# Shaping a minibinder against an Imm52 family immunity protein

A loop tyrosine stands out at this site on the target, an Imm52 family immunity protein from Capnocytophaga. The 63-residue starting binder surrounds it with a loop and helices 2 and 4. None of these binders has been made or tested, so all structures and binding effects are predictions.

Target sequence: MKYAKIESISIIWGARKESIESITDKVVTSLEHLSMRFPDIFSKFYCLGNNLQSSLKQEVFINKECITNILKEKLDKEDEAFGTRIGLWNGKKEYEEQASCSAKLGSYSQYLFNNFVLDLPKNTSYTLEEIKDTIFLLNKLFIGEEIKINGETQVSF

Starting binder: MTFEEFLERIPRRFSISFSPKLRKEIKENSKSDEEAEEKIIENFKLLESGKYTLSQVLKKILK

Predicted complex (target, then binder):
Amino acid sequence: MKYAKIESISIIWGARKESIESITDKVVTSLEHLSMRFPDIFSKFYCLGNNLQSSLKQEVFINKECITNILKEKLDKEDEAFGTRIGLWNGKKEYEEQASCSAKLGSYSQYLFNNFVLDLPKNTSYTLEEIKDTIFLLNKLFIGEEIKINGETQVSF
Amino acid sequence: MTFEEFLERIPRRFSISFSPKLRKEIKENSKSDEEAEEKIIENFKLLESGKYTLSQVLKKILK
């Protein structure tokens, strides 16, 4: 095993114009998987924000309506080529239990890559074998072009 | 933290990954790596405020 502890997974792809409907379906599917696979970590989702109290008031439910509204709100009003983004976390009080997932989606700008990033809690110690099906599912779902594990690009997966 | 690590890690905090094209243009439009870093930090505060779009913020960084 190259990694004894998986902390971060990034699925990355280049410019790709996608509809809000397509992006919503992919985000909902990914969050449903994360909630089912890691129920102790991802029992609830909240919007990432600058302020802890305001973030905890913004619980996000895993459904098309809730996710669509977030993605539409974050669309770049000045340049559609910059797509949208979503940032979520599990709302845990203890720092070492905190986890997040975030994505940049639908961008066809030459300035940005699209991505889906999963950050696991500091107090977990998943091996590659324990998490590889999640990586494979996310990569297939987003049609990823590059995978990073703990910040390191994988040459084969 | 090196400049290349900065360009990788700081935008990630905002769910943003800079392409090689953008990284090159940032460097070309800055007197130094330190100036580039300062511009990114200051203008991403504007993104955090909610008053500016990402495209507007990137235009400011590339000035």

That tyrosine is target Tyr111. Below, residues belong to the binder unless marked as the target's. Each candidate is built on the current lead, and its replacements carry forward only if it takes over.

## Helices 1 and 2 and the adjoining loops

Introduced into the starting binder, Glu8Thr and Glu25Gln produce a predicted loss in binding. In helix 2, Gln25 keeps the glutamate's hydrogen bond and packing with target Tyr111. In helix 1, neutral Thr8 gives up the salt bridge to target Lys148, and nearby Ser15 loses its hydrogen bond to target Ser102. Neither replacement can be blamed alone.

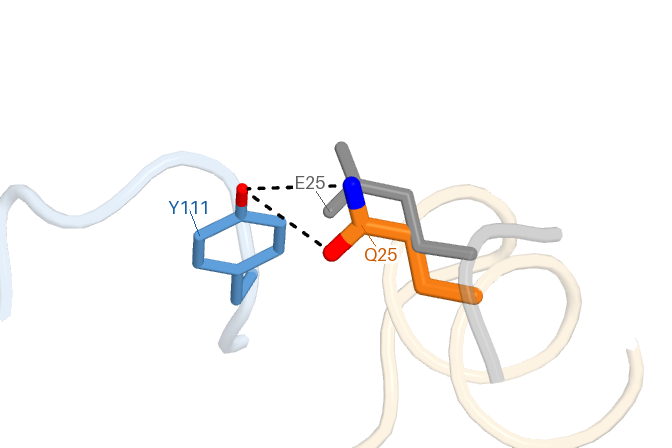
Glu25Gln beside target Tyr111, with the old side chain gray, the new one orange and the target blue. These views use one predicted model apiece and draw its polar contacts as dashes; only those that persist from model to model count as bonds in the text.

The prediction for Ser15Asn, Glu25Arg and Thr53Asp is impaired binding. Asn15 adds a hydrogen bond to target Asn115, and Arg25 still holds target Tyr111. In the loop before helix 4, however, Asp53 trades a hydrogen bond to target Asp76 for a close approach of two negative charges, a plausible cost.

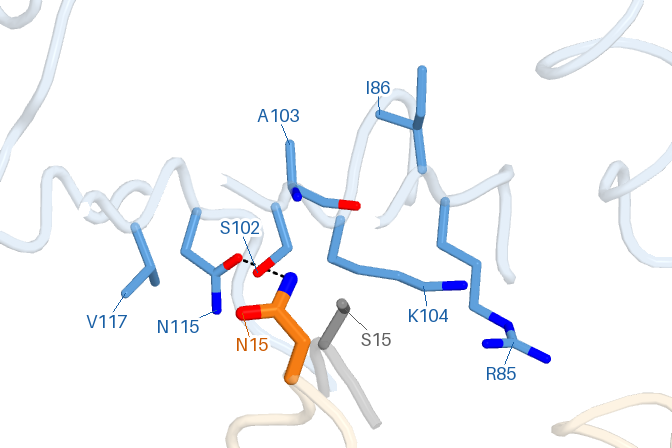
Ser15Asn among target Ser102, Ala103, Lys104 and Asn115.

The candidate with Arg12Trp, Leu47Gln and Thr53Arg looks like a far worse binder in the model. Previously, Arg12 bonds to target Ser8 and Asp119, Thr53 bonds to target Asp76, and Leu47 in helix 3 grazes target Arg85. Tryptophan cannot supply arginine's salt bridge, but without a reliable pose the cause stays open.

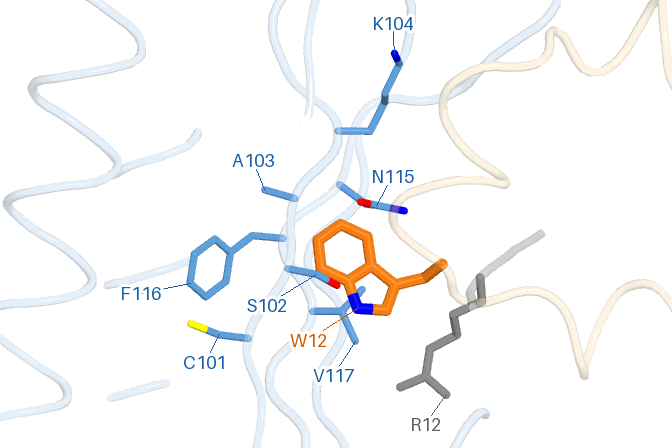
Arg12Trp overlaid on the earlier pose, near target Ser102, Asn115 and Val117.

Against the target, the form with Glu8Arg, Phe14Val and Leu62Met is predicted to perform worse than the current lead. It reverses the charge facing target Lys148, shrinks a helix 1 residue near target Arg85, and alters a helix 4 contact with target Tyr111. Its placement is too uncertain to read new contacts.

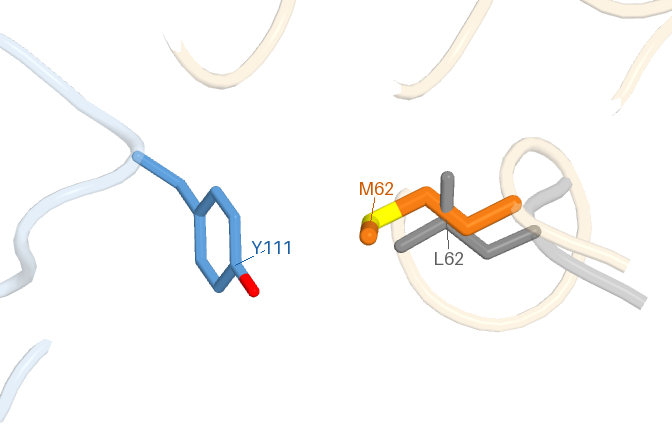
Leu62Met beside target Tyr111.

Modelled in complex, the Arg12Lys and Leu22Ile candidate is seemingly a weaker binder. Lys12 keeps the hydrogen bond to target Ser8 and the salt bridge to target Asp119, while Ile22 in helix 2 still rests against target Tyr111. The contacts do not explain this loss.

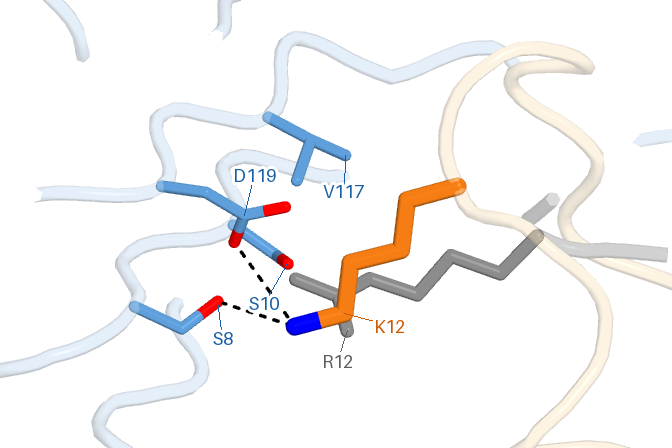
Arg12Lys with target Ser8, Ser10, Val117 and Asp119.

## Around target Tyr111 and Phe82

Introduced alone, Ser19Thr produces a predicted gain in binding and joins the current lead. This loop residue keeps its hydrogen bonds to the backbone of target Gln110 and Tyr111, and its packing against target Tyr111, Leu112 and Phe113. Threonine retains the hydroxyl and adds a methyl branch, which may steady the loop. Nearby, Ile16 now meets target Ile12 and Asn115, and Ser17 bonds to that asparagine, although the Glu8 salt bridge and Ser15 hydrogen bond drop out.

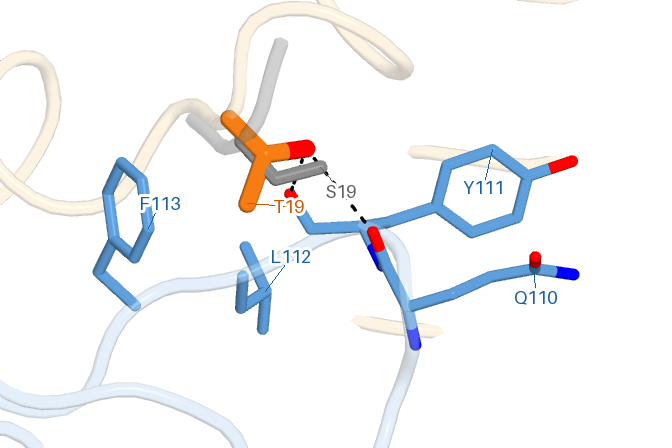
Ser19Thr against target Gln110, Tyr111, Leu112 and Phe113.

For Phe18Tyr, Leu22Phe and Leu54Trp, the model gives essentially unaltered binding. Loop residue 18 stays at the fringe, and Phe22 takes over leucine's contact with target Tyr111. Trp54, at the start of helix 4, keeps its contacts with target Asp76, Phe82 and Leu112 and also reaches target Lys104. The extra bulk seems tolerated without net benefit.

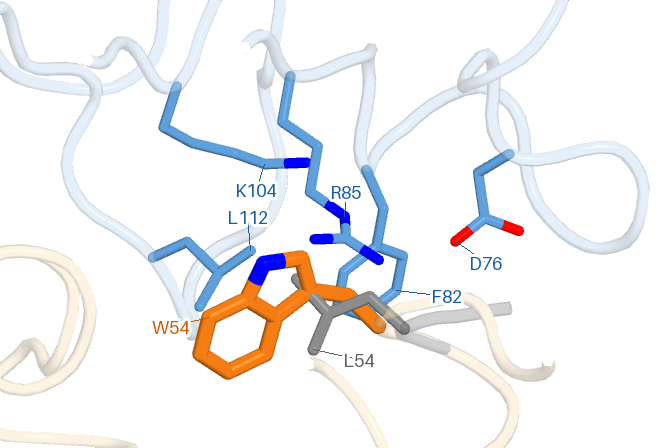
Leu54Trp among target Asp76, Phe82, Arg85, Lys104 and Leu112.

The Lys45Asp, Leu54Pro and Ser55Glu candidate looks like a far worse binder in the prediction. Position 45 in helix 3 has no stable target contact either way. Pro54 lacks a backbone NH and Glu55 lacks serine's hydroxyl, and positions 53 to 55 all lose their hydrogen bonds to target Asp76. That loss probably outweighs new salt bridges from Glu55 to target Lys104 and from Lys59 to target Asp76.

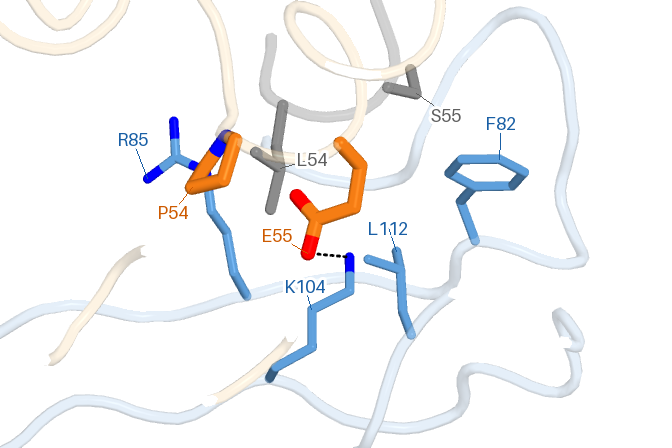
Ser55Glu and Leu54Pro near target Phe82, Arg85, Lys104 and Leu112, with the old binder overlaid on the new pose.

The form with Leu22Ala and Leu58Val is expected to perform on a par with the current lead. Ala22 still touches target Tyr111. In helix 4, Val58 meets target Tyr111 and Leu112 in addition to leucine's partner, target Phe82. Broader packing there might offset the smaller side chain at 22.

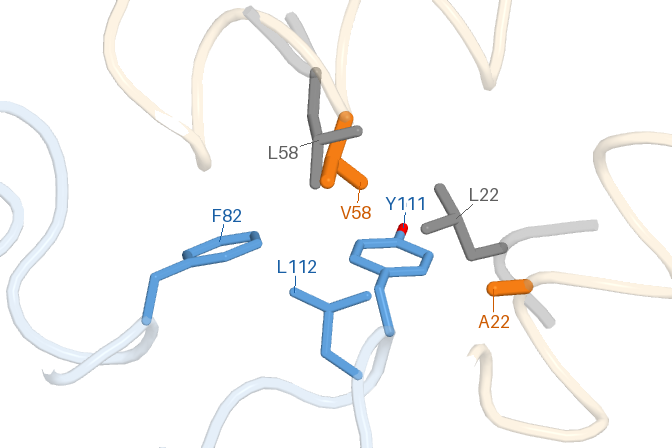
Leu58Val and Leu22Ala around target Phe82, Tyr111 and Leu112.

Modelled with the target, the Lys21Glu, Leu22His and Glu25Ser candidate appears to bind far more weakly. All three original helix 2 residues lie against target Tyr111, with Lys21 also touching target Gln110. No dependable pose emerges, so disrupted cover of the tyrosine ring is only a possible explanation.

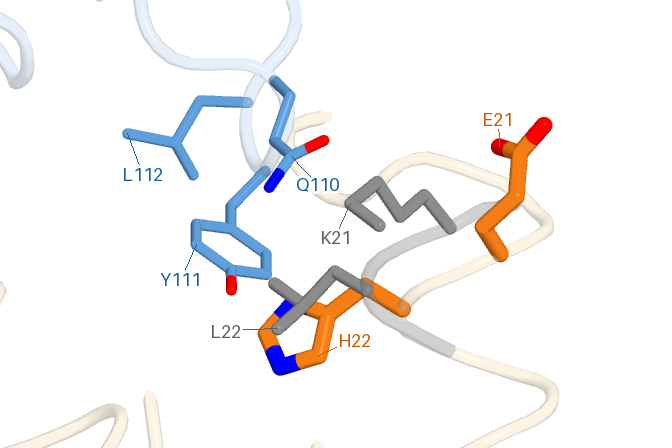
Leu22His and Lys21Glu near target Gln110, Tyr111 and Leu112.

Placed in the current lead, Phe14Val and Pro20Ile produce a large computed loss in binding. Pro20 normally starts helix 2 against target Phe113, whereas Phe14 has no lasting target contact. As with the earlier Phe14Val candidate, the binder cannot be placed reliably. Phe14 may support the binder's own fold, though it is never replaced alone.

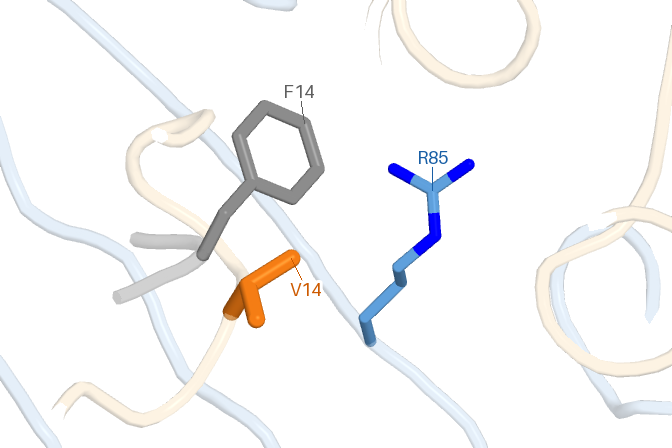
Phe14Val overlaid on the earlier pose, near target Arg85.

## The target's strands and flanking loops

The prediction for Ile16Val with Leu58Val is improved binding, and both carry forward. In the loop, the shorter Val16 stays against target Ile12 and Asn115 but leaves target Val117. Val58 again extends its contacts from target Phe82 to Tyr111 and Leu112. Joining these hydrophobic patches may help, but neither valine is examined separately.

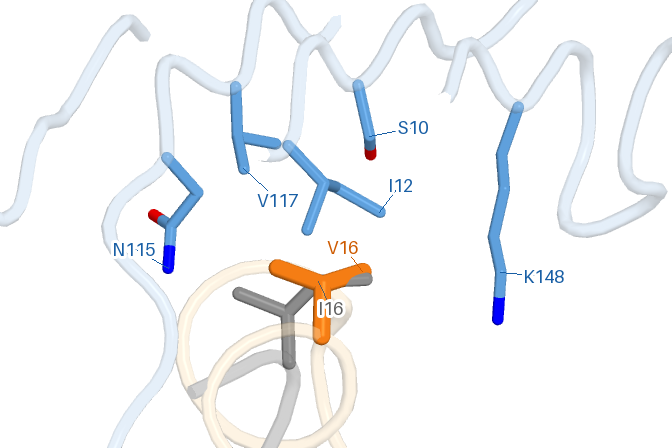
Ile16Val facing target Ile12, Asn115 and Val117.

In the model, Arg13Glu looks like neither a better nor a worse binder than the current lead. This helix 1 position exchanges a backbone hydrogen bond to target Lys104 for one to target Asn115, and also bonds to target Ser102. Its positive charge seems dispensable.

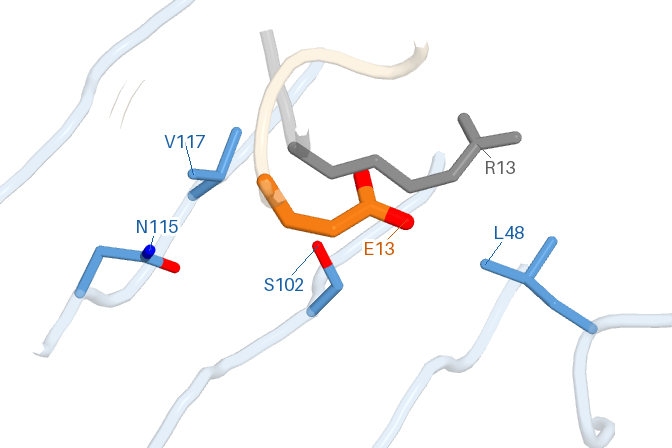
Arg13Glu near target Ser102, Asn115 and Val117.

Against the target, the Arg13Gln and Phe18Glu form is predicted to perform far worse. The binder shifts, position 13 loses its bond to target Lys104, and Val16 leaves target Ile12 and Asn115. Position 18 only skims target Tyr111 and Phe113 before and after. Since 13 tolerates glutamate and 18 tolerates tyrosine, swapping a ring for a charge in these nonpolar surroundings is the likelier cause.

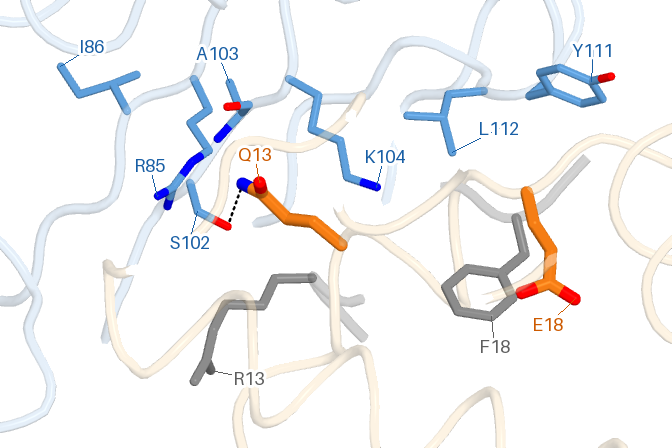
Arg13Gln and Phe18Glu with target Ser102, Lys104, Tyr111 and Leu112.

Modelled in complex, the Ser15Thr, Ser17Val and Thr53Asn candidate seems a weaker binder. Thr15 gains packing against target Ser102 and Ala103. Val17 keeps its backbone pairing with target Phe113 but, lacking a hydroxyl, loses hydrogen bonds to target Lys104 and Asn115. Asn53 touches target Asp76 without threonine's hydrogen bond. The added packing may not repay the lost polar contacts.

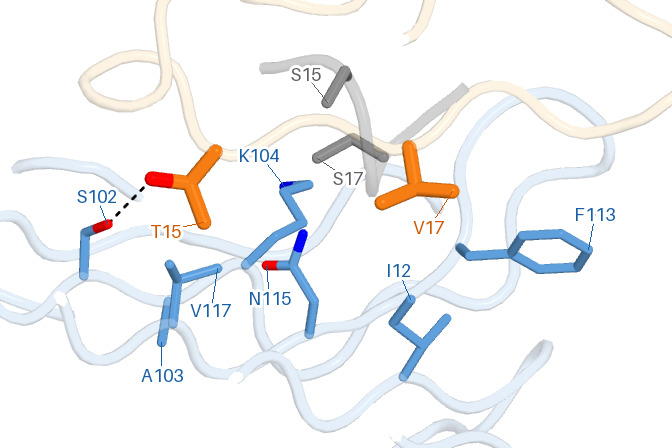
Ser17Val and Ser15Thr among target Ser102, Lys104, Phe113 and Asn115.

Introduced together, Leu22Met, Ser49Gln and Thr53Asn produce a predicted gain in binding and give a new current lead. Flexible Met22 keeps the contact with target Tyr111, and position 49 in helix 3 still only brushes target Asn50. Asn53 lies against target Asp76 and Glu78, again without the hydrogen bond, so that bond appears optional. Glu8 regains target Lys148, and Phe18 meets target Leu112. No single replacement can take the credit.

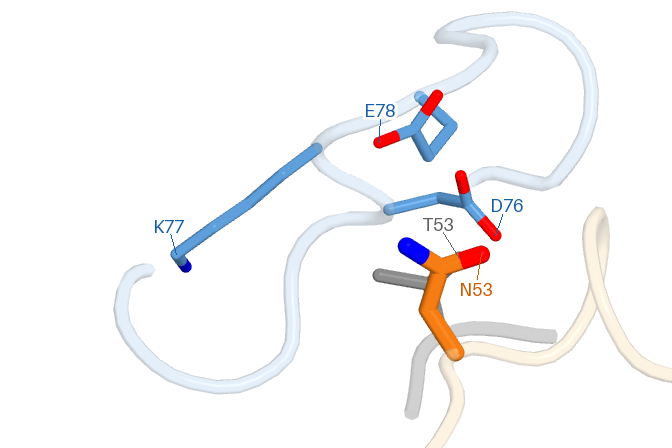
Thr53Asn beside target Asp76, Lys77 and Glu78.

For Val16Ala, Ser17Ala and Thr19Ala, the model gives severely impaired binding. Position 16 makes only glancing contact either way, and the backbone pairings with target Phe113 and Tyr111 survive. Ala19, however, loses the hydroxyl bonds to the backbone of target Gln110 and Tyr111, along with packing against target Gln110 and Leu112. Backbone pairing alone seems insufficient.

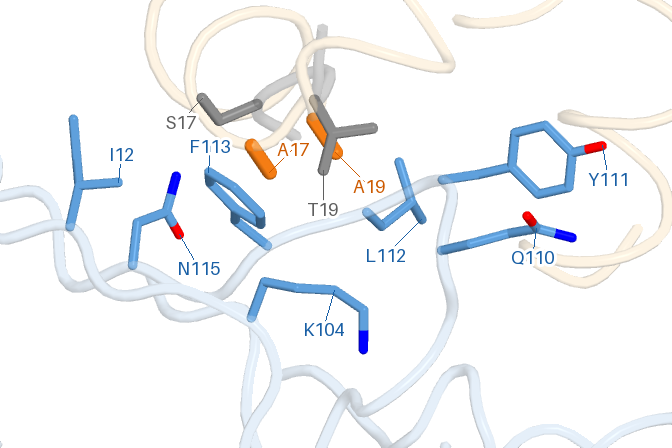
Thr19Ala and Ser17Ala along target Lys104, Gln110, Tyr111, Leu112 and Phe113.

## The whole interface

The best design overall carries Ile16Val, Ser19Thr, Leu22Met, Ser49Gln, Thr53Asn and Leu58Val. It is predicted to bind far better than the starting binder, with a confidently modelled interface.

Final binder: MTFEEFLERIPRRFSVSFTPKMRKEIKENSKSDEEAEEKIIENFKLLEQGKYNLSQVVKKILK

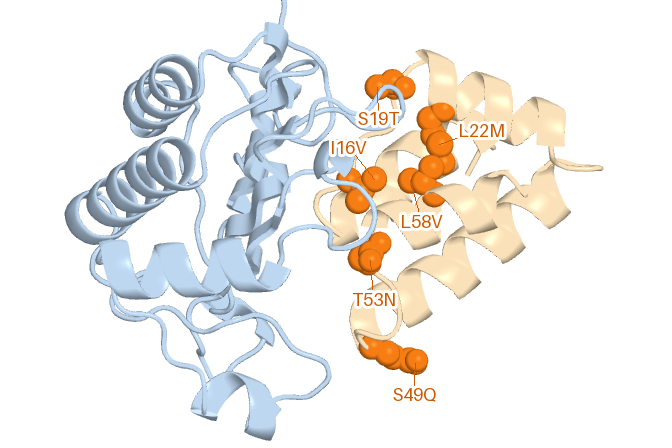
The final complex, with the target pale blue, the binder pale orange and the replaced side chains as orange spheres.

The predictions favor a loop whose backbone pairs with target Phe113 and Tyr111 at positions 17 and 19. Serine suits 17, and threonine at 19 is the only gain shown by a single replacement. Around that loop, they favor Pro20 against target Phe113, an aromatic ring at 18, and side chains at 21, 22, 25 and 62 that cover target Tyr111. Position 22 accepts nonpolar residues of several sizes, although the isoleucine candidate fares worse.

In helix 4, the favored arrangement offers target Asp76 the backbone NH groups of 54 and 55 plus the Ser55 hydroxyl, with a compact hydrophobic residue at 58 between target Phe82, Tyr111 and Leu112.

The warnings come from combined replacements and are less certain. The predictions disfavor acidic residues at 18, 21, 53 and 55, proline at 54, replacing Arg12 or Phe14, and stripping the hydroxyls from 17 and 19.